Nanobody swaps against a cation-binding protein from Pseudomonadota

The nanobody covers a helical surface of this cation-binding protein, where nonpolar side chains lie among charged ones.

Target sequence: MTFVRQIPRMLQDEHRATIAVLERLESILARAKPNSPPPSSNELNSALGDLSTAIEGEIGSHFAFEEQELFSRLRETGDHMIAELLTAEHEIILSLGRDVASLARQAKNAGFSEDSWRLFYPQGYELIERMVAHIQKEEMALLPIVDELLDEEQDEMLAMEYAGQR

Starting nanobody: QVQLQESGGGLVQSGGSLRLSCAASRNFYALLEMGWYRQAPGNQRELVASILFYGSTDYVDSVKGRFTISRDIAENTVYLQMNSLNPEDTAVYYCKGTFLSLYRSEDYWGKGTQVTVSS

A model of the two together, with the target as the first chain:
Amino acid sequence: MTFVRQIPRMLQDEHRATIAVLERLESILARAKPNSPPPSSNELNSALGDLSTAIEGEIGSHFAFEEQELFSRLRETGDHMIAELLTAEHEIILSLGRDVASLARQAKNAGFSEDSWRLFYPQGYELIERMVAHIQKEEMALLPIVDELLDEEQDEMLAMEYAGQR
Amino acid sequence: QVQLQESGGGLVQSGGSLRLSCAASRNFYALLEMGWYRQAPGNQRELVASILFYGSTDYVDSVKGRFTISRDIAENTVYLQMNSLNPEDTAVYYCKGTFLSLYRSEDYWGKGTQVTVSS
């Protein structure tokens, strides 16, 4: 799907980056069992680091920008339902993400214990499922609306501001 | 895998009302769209009403003003309130849900519930 405006293209690119991090996590979980922590490795530590970095930085910035700049504009058109639903999902995803990121940071280099793995495994799968579904809802509903809602000047201004924040 | 279970069908006199329910299994946050379809003997299955994940609804013309689709997100359930029923509404009513599975969407159907409207 191709957008005319920069903002939805930037957000879509961030979605692709987030999905790539989640695919690495899914690959780790799929090769493991729920009660048997995987052995430590440089590959695992790198994936855990990328995961925690994405959760604690990039995903939060993405959600904050949407809430502060896009959902407010969407509400001004009288369409509150999409904005309210996506905001509620952001809260759930960020809360779950902080728990997953904390477990990932603790396990990086030190490894998972049976107890930490039993927490990480199901929460990791839940994070993947919720985040992927959330991304697809944004691409199907939010981004097309934003592409039509923003005029060229608004789009350029927001793109400069968003790029400056990163 | 998602399972859909309809309930609420039955026999009702013309002019009466029924409320259908469709309970989804665990993944309502992955829901894109739910819909009610109906199939009378000898006919093709037709869309009756649909509701998108953010609440927007659509209806076939023959039921507008008489039927209302709604949902309860917390209970993973979609409803069809059917008022002012007439014999032409007699059919098996099916729930259809479109749910996201990792990187794709999939459609699921319930087994159906019979609605019979006597004259």

All structures and binding effects here are computed estimates that only experiments could confirm. Both chains are numbered sequentially, without an antibody numbering scheme. Every swap is in the binder, and each mutant is built from and compared with the reference, the best design so far.

1. In the binder's CDR3, Leu102 rests against the target's Glu26 and Val132. Which way does L102R shift affinity? Upward, by prediction. Arg102 forms a salt bridge with Glu26, while the binder's Tyr103 loses touch with the target's Glu23. A positive charge probably suits this acidic spot better than leucine does. This mutant becomes the reference.

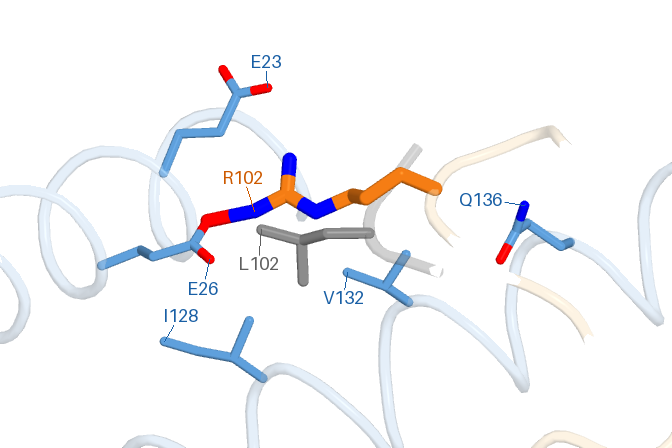
L102R near the target's Glu23, Glu26 and Val132, with the old side chain gray, the new one orange and target residues blue. Only one of the repeated predictions is pictured each time, with dashes for its possible hydrogen bonds; the discussion ignores those that don't recur across predictions.

2. Next door, Tyr103 only grazes the target's Gln136. What happens to binding with Y103F? It probably deteriorates. Phe103 reaches the target's Ile19, Glu23 and Val132, and Arg102 lies closer against Glu26, so the contacts do not explain the setback. The reference stays.

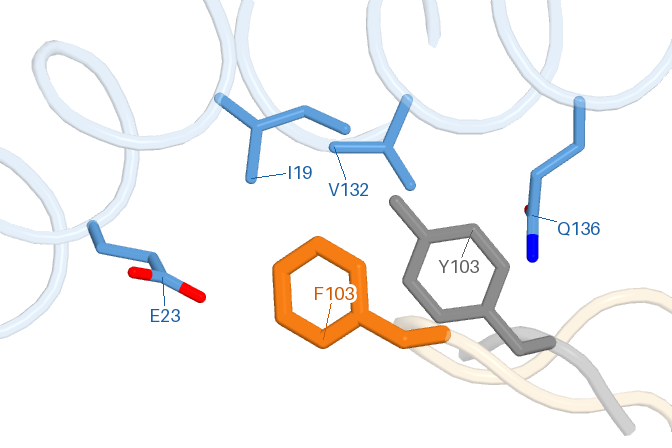
Y103F with the target's Ile19, Glu23, Val132 and Gln136.

3. Leu100, also in CDR3, sits against the target's Ala133 and Gln136. Gain, loss or no change from L100I? No real change is predicted. Isoleucine, similar in size and chemistry, keeps the same partners, and the binder's Tyr103 now meets the target's Ile19 and Val132. The swap is set aside.

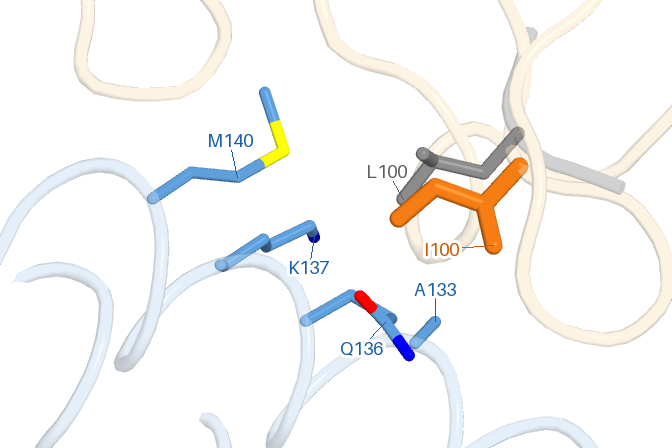
L100I with the target's Ala133, Gln136, Lys137 and Met140.

4. The reference still has Leu100 against the target's Ala133 and Gln136, and Tyr103 brushing Gln136. Can I order L100I and Y103F together without worrying about losing binding? Yes, binding is expected to improve. Ile100 adds the target's Val132, and Phe103 settles among Ile19, Leu22, Glu23, Glu26, Ile128 and Val132. The binder's Leu32 also gains Gln136 and Lys137. Neither swap helps alone, so perhaps isoleucine's branching lets the loop seat the ring in this partly nonpolar patch. Both join Arg102 in the reference.

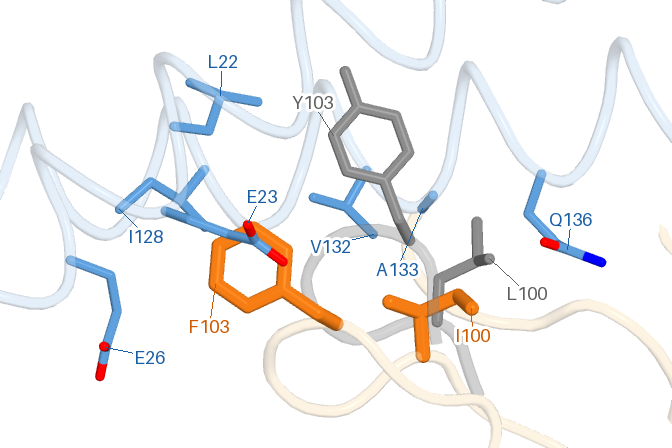
L100I and Y103F, with the old binder laid onto the new pose, near the target's Leu22, Ile128, Val132 and Ala133.

5. Tyr29 in CDR1 hydrogen-bonds to the target's Glu129 and leans on it and Arg130, while Tyr54 in CDR2 covers Met81, Ile82 and Ala141. Weaker or stronger with Y29L and Y54H? Much weaker, by prediction. Leu29 still touches Glu129 but loses the hydrogen bond and Arg130, and His54 retains only Ile82. Either loss could matter, and neither swap is kept.

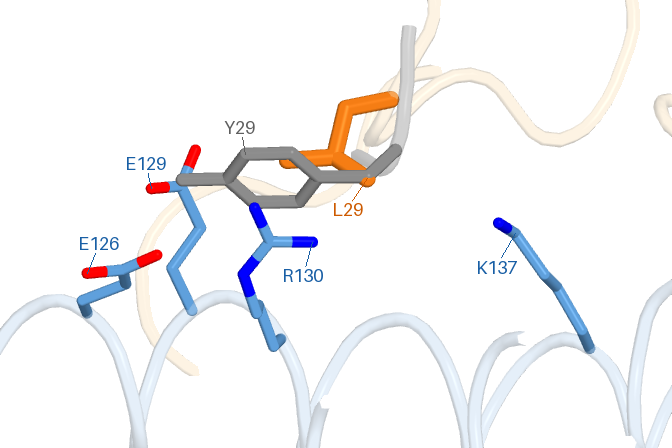
Y29L with the target's Glu126, Glu129, Arg130 and Lys137.

6. Does Y54W, replacing the tyrosine over the target's Met81, Ile82 and Ala141, make a better or a worse binder? Neither; predicted binding stays comparable. Trp54 holds Ile82 and Ala141 but gives up Met81. This nonpolar patch seems to accept either large aromatic ring, and the reference keeps tyrosine.

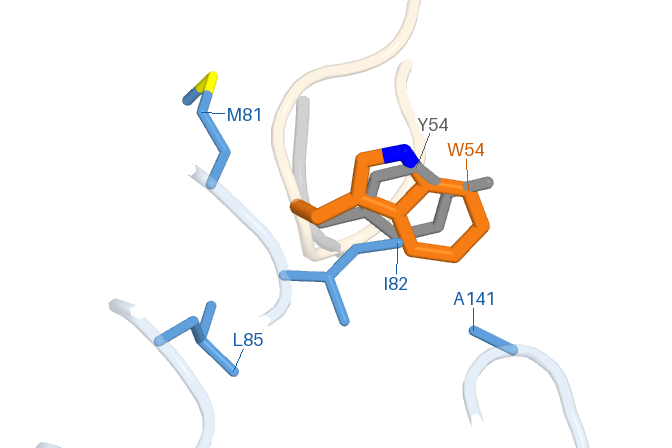
Y54W with the target's Met81, Ile82, Leu85 and Ala141.

7. Leu32 in CDR1 nestles against the target's Gln136, Lys137 and Met140. In which direction does L32H move affinity? Affinity likely drops steeply. The mutant yields no trustworthy bound structure, so its contacts cannot be read. A polar ring may be a poor match for methionine and the hydrocarbon stem of lysine. Leucine stays.

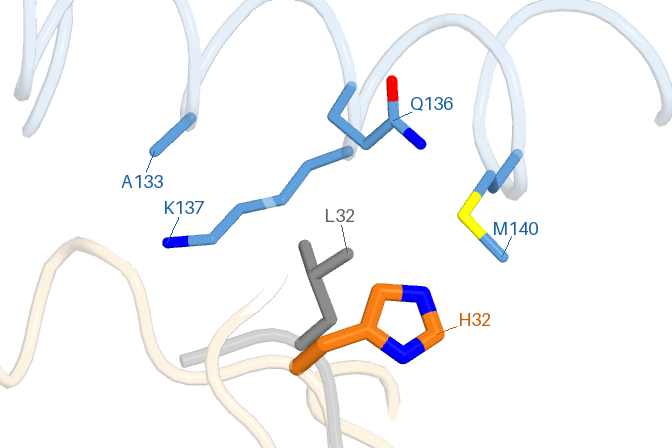
L32H with the target's Ala133, Gln136, Lys137 and Met140.

8. Leu31 in CDR1 hardly reaches the target's Lys137, and Arg102 pairs with Glu26. What becomes of binding with L31D and R102Y? It probably deteriorates. Asp31 makes no salt bridge with the lysine, and Tyr102 only skims Glu26 and Val132. The lost charge pair is a plausible cause, though the aspartate may contribute. Both swaps are dropped.

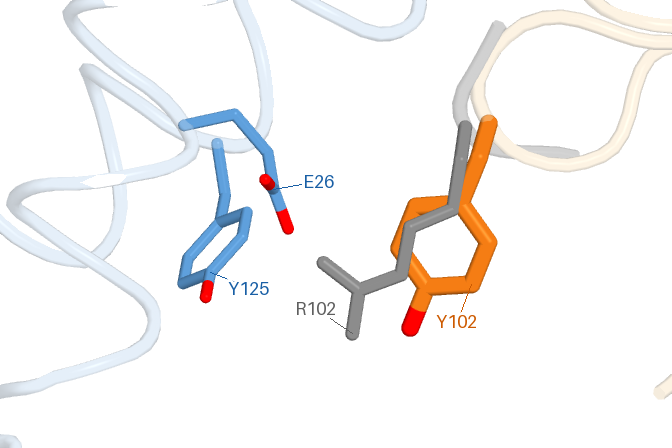
R102Y with the target's Glu26 and Tyr125.

9. Leu32 touches the target's Gln136, Lys137 and Met140, and Phe103 fills the patch around Leu22 and Ile128. Gain, loss or no change from L32R with F103Y? A large predicted loss. Arg32 keeps only Met140, and Tyr103 leaves the patch for a faint contact with Gln136. The binder's Ile100 trades Val132 for Lys137, and Arg102 gains a backbone hydrogen bond with Gln136. A positive charge near Lys137 and the vacated patch could both be costly. The reference stands.

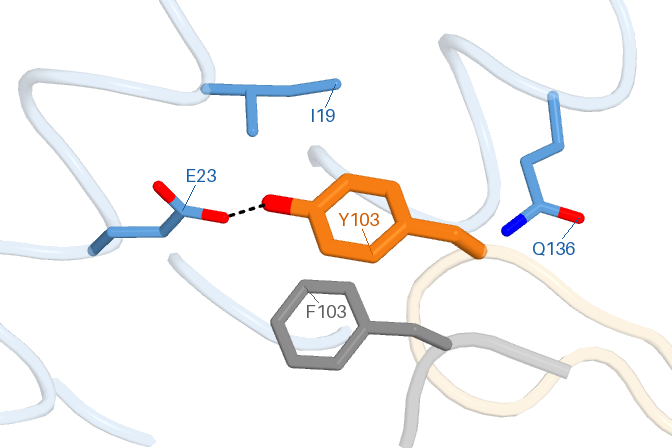
F103Y, with the old binder laid onto the new pose, near the target's Ile19, Glu23 and Gln136.

10. Tyr29 engages the target's Glu129 and Arg130 through its side chain and Lys137 through a backbone hydrogen bond. Is Y29G safe to order? No, binding likely falls sharply. Only the backbone bond survives. This suggests that the side chain matters greatly, although glycine may also loosen the loop. Tyrosine is retained.

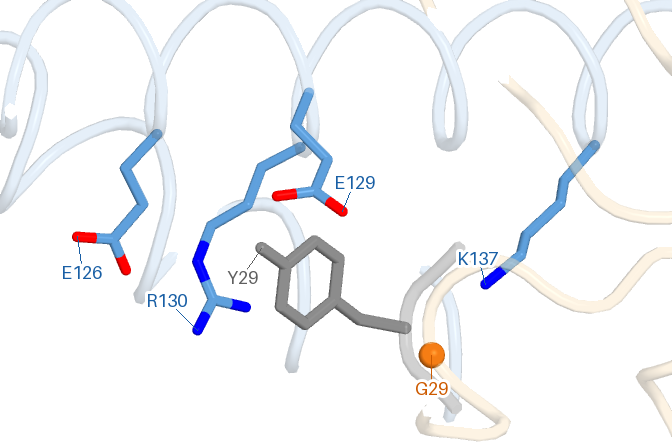
Y29G with the target's Glu126, Glu129, Arg130 and Lys137.

11. Weaker or stronger with L32V, which shortens the side chain lying against the target's Gln136, Lys137 and Met140? Far weaker in the model. Val32 reaches only Met140. Valine is nonpolar but apparently too short to fill the space, so the reference is unchanged.

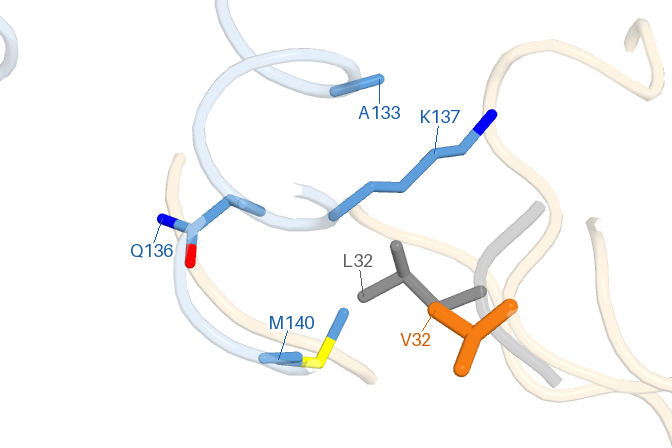
L32V with the target's Ala133, Gln136, Lys137 and Met140.

12. Tyr29 lies along the target's Glu129 and Arg130, and Phe53 in CDR2 contacts Leu85, Lys137 and Ala141 in the starting structure. Could you assess whether Y29N with F53L makes a better or a worse binder? A much worse one, by prediction. The model cannot place this mutant reliably. Removing both rings plausibly costs packing, but the share due to F53L is unknown. Neither swap is kept.

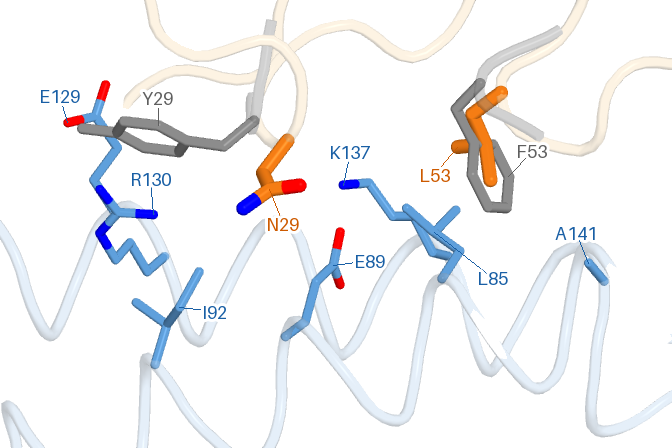
Y29N and F53L with the target's Leu85, Glu129, Arg130, Lys137 and Ala141.

13. Which way does affinity go with L32W, which enlarges the side chain beside the target's Gln136, Lys137 and Met140? Neither way; it likely stays about the same. Trp32 covers Met140 and Ala141. Elsewhere, the binder's Arg26 loses a salt bridge with the target's Glu129, Ile100 trades Val132 for Lys137, and Phe103 leaves Leu22. The broad ring may bury enough surface to offset these shifts. The reference keeps leucine.

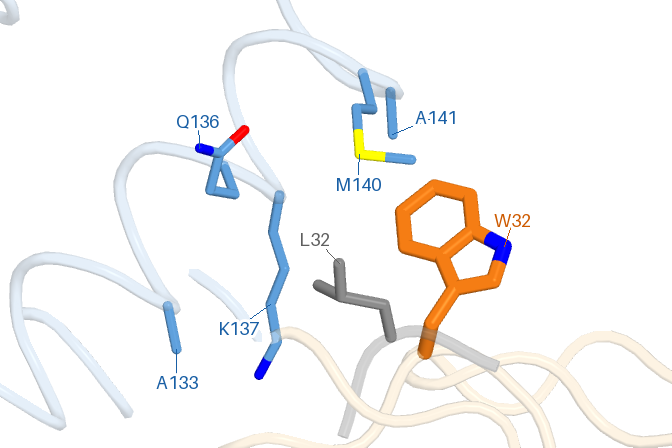
L32W with the target's Gln136, Lys137, Met140 and Ala141.

14. Tyr54 covers the target's Met81, Ile82 and Ala141, and Arg102 bridges to Glu26. What happens to binding with Y54L and R102F? It probably deteriorates badly. Leu54 touches Ile82 and Leu85, Phe102 lies against Glu26 and Tyr125 with no charge to offer, and the binder's Leu32 loses Lys137. The missing salt bridge and the smaller side chain at 54 may both be responsible. Both swaps are discarded.

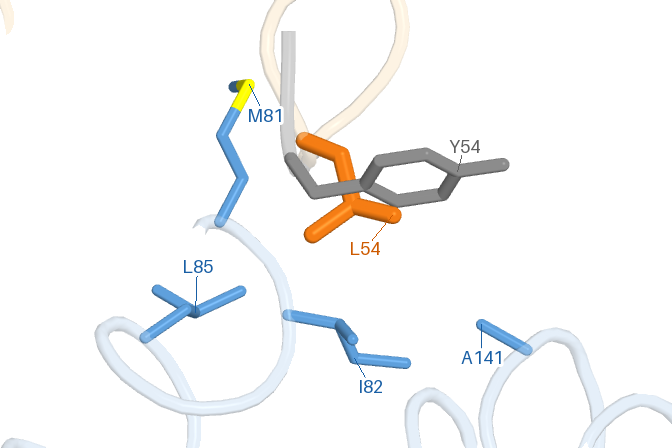
Y54L with the target's Met81, Ile82, Leu85 and Ala141.

15. Gain, loss or no change from Y29Q, replacing the tyrosine that meets the target's Glu129 and Arg130? A large loss is predicted. Gln29 keeps just the backbone bond with Lys137, though the binder's Leu52 picks up Met140. Being polar seems insufficient here without tyrosine's reach and flat face. The reference stays.

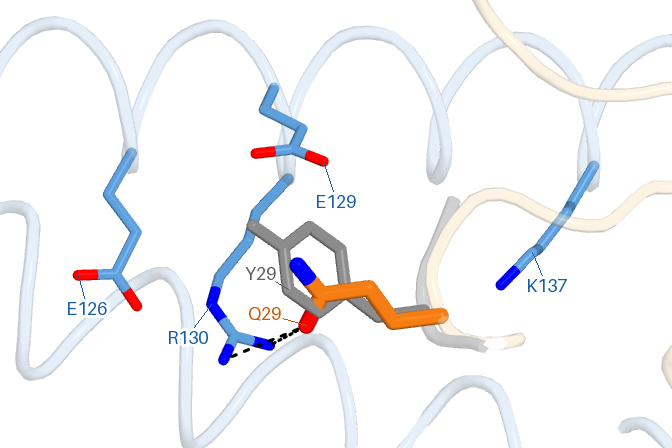
Y29Q with the target's Glu126, Glu129, Arg130 and Lys137.

16. Phe103 contacts the target's Ile19, Leu22, Glu23, Glu26, Ile128 and Val132. Can I order F103L without risking binding? Yes, binding is predicted to improve. Leu103 gives up Ile19 and Val132 but keeps the rest. Arg102 gains a backbone hydrogen bond with the target's Glu129, while Ile100 loses Gln136. The smaller side chain may let CDR3 settle more comfortably. This mutant becomes the reference.

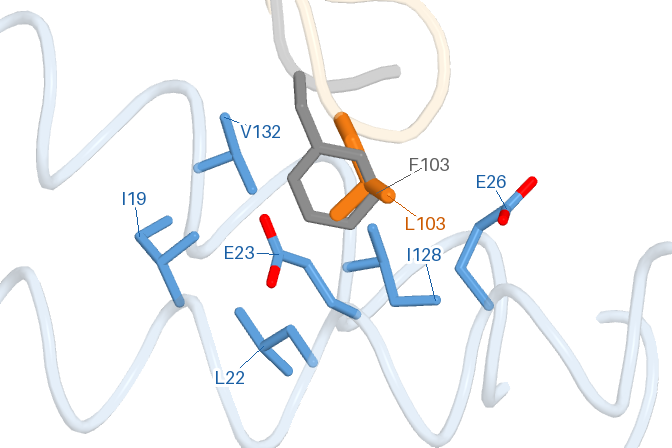
F103L with the target's Ile19, Leu22, Glu23, Glu26, Ile128 and Val132.

The best design carries L100I, L102R and leucine in place of the original Tyr103. It is predicted to bind far better than the start, with a confidently modelled interface.

Final nanobody: QVQLQESGGGLVQSGGSLRLSCAASRNFYALLEMGWYRQAPGNQRELVASILFYGSTDYVDSVKGRFTISRDIAENTVYLQMNSLNPEDTAVYYCKGTFISRLRSEDYWGKGTQVTVSS

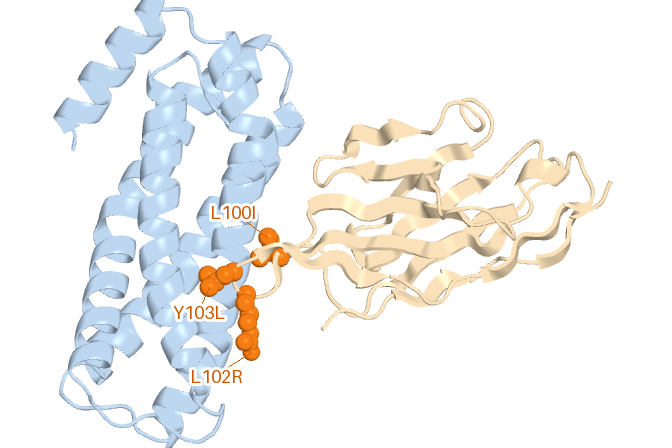
The final complex, with the target pale blue, the binder pale orange and side chains that differ from the start as orange spheres.

What does this target want from a binder? In CDR3, the predictions favor arginine at 102, pairing with the target's Glu26 and hydrogen-bonding to Tyr125. They also favor isoleucine at 100, over Val132 and Ala133, combined with a nonpolar side chain at 103, preferably leucine, against Leu22 and Ile128. These two positions are best judged together.

In CDR1, they favor tyrosine at 29 for the target's Glu129 and Arg130, and leucine or tryptophan at 32 against Met140. In CDR2, tyrosine or tryptophan at 54 suits Ile82 and Ala141, while Phe53 contacts the target's Leu85, Lys137 and Met140 but is never tested alone. The predictions argue against smaller side chains at 29 and short or polar ones at 32. They also discourage giving up the charge at 102, although the aromatic replacements there come only alongside other swaps.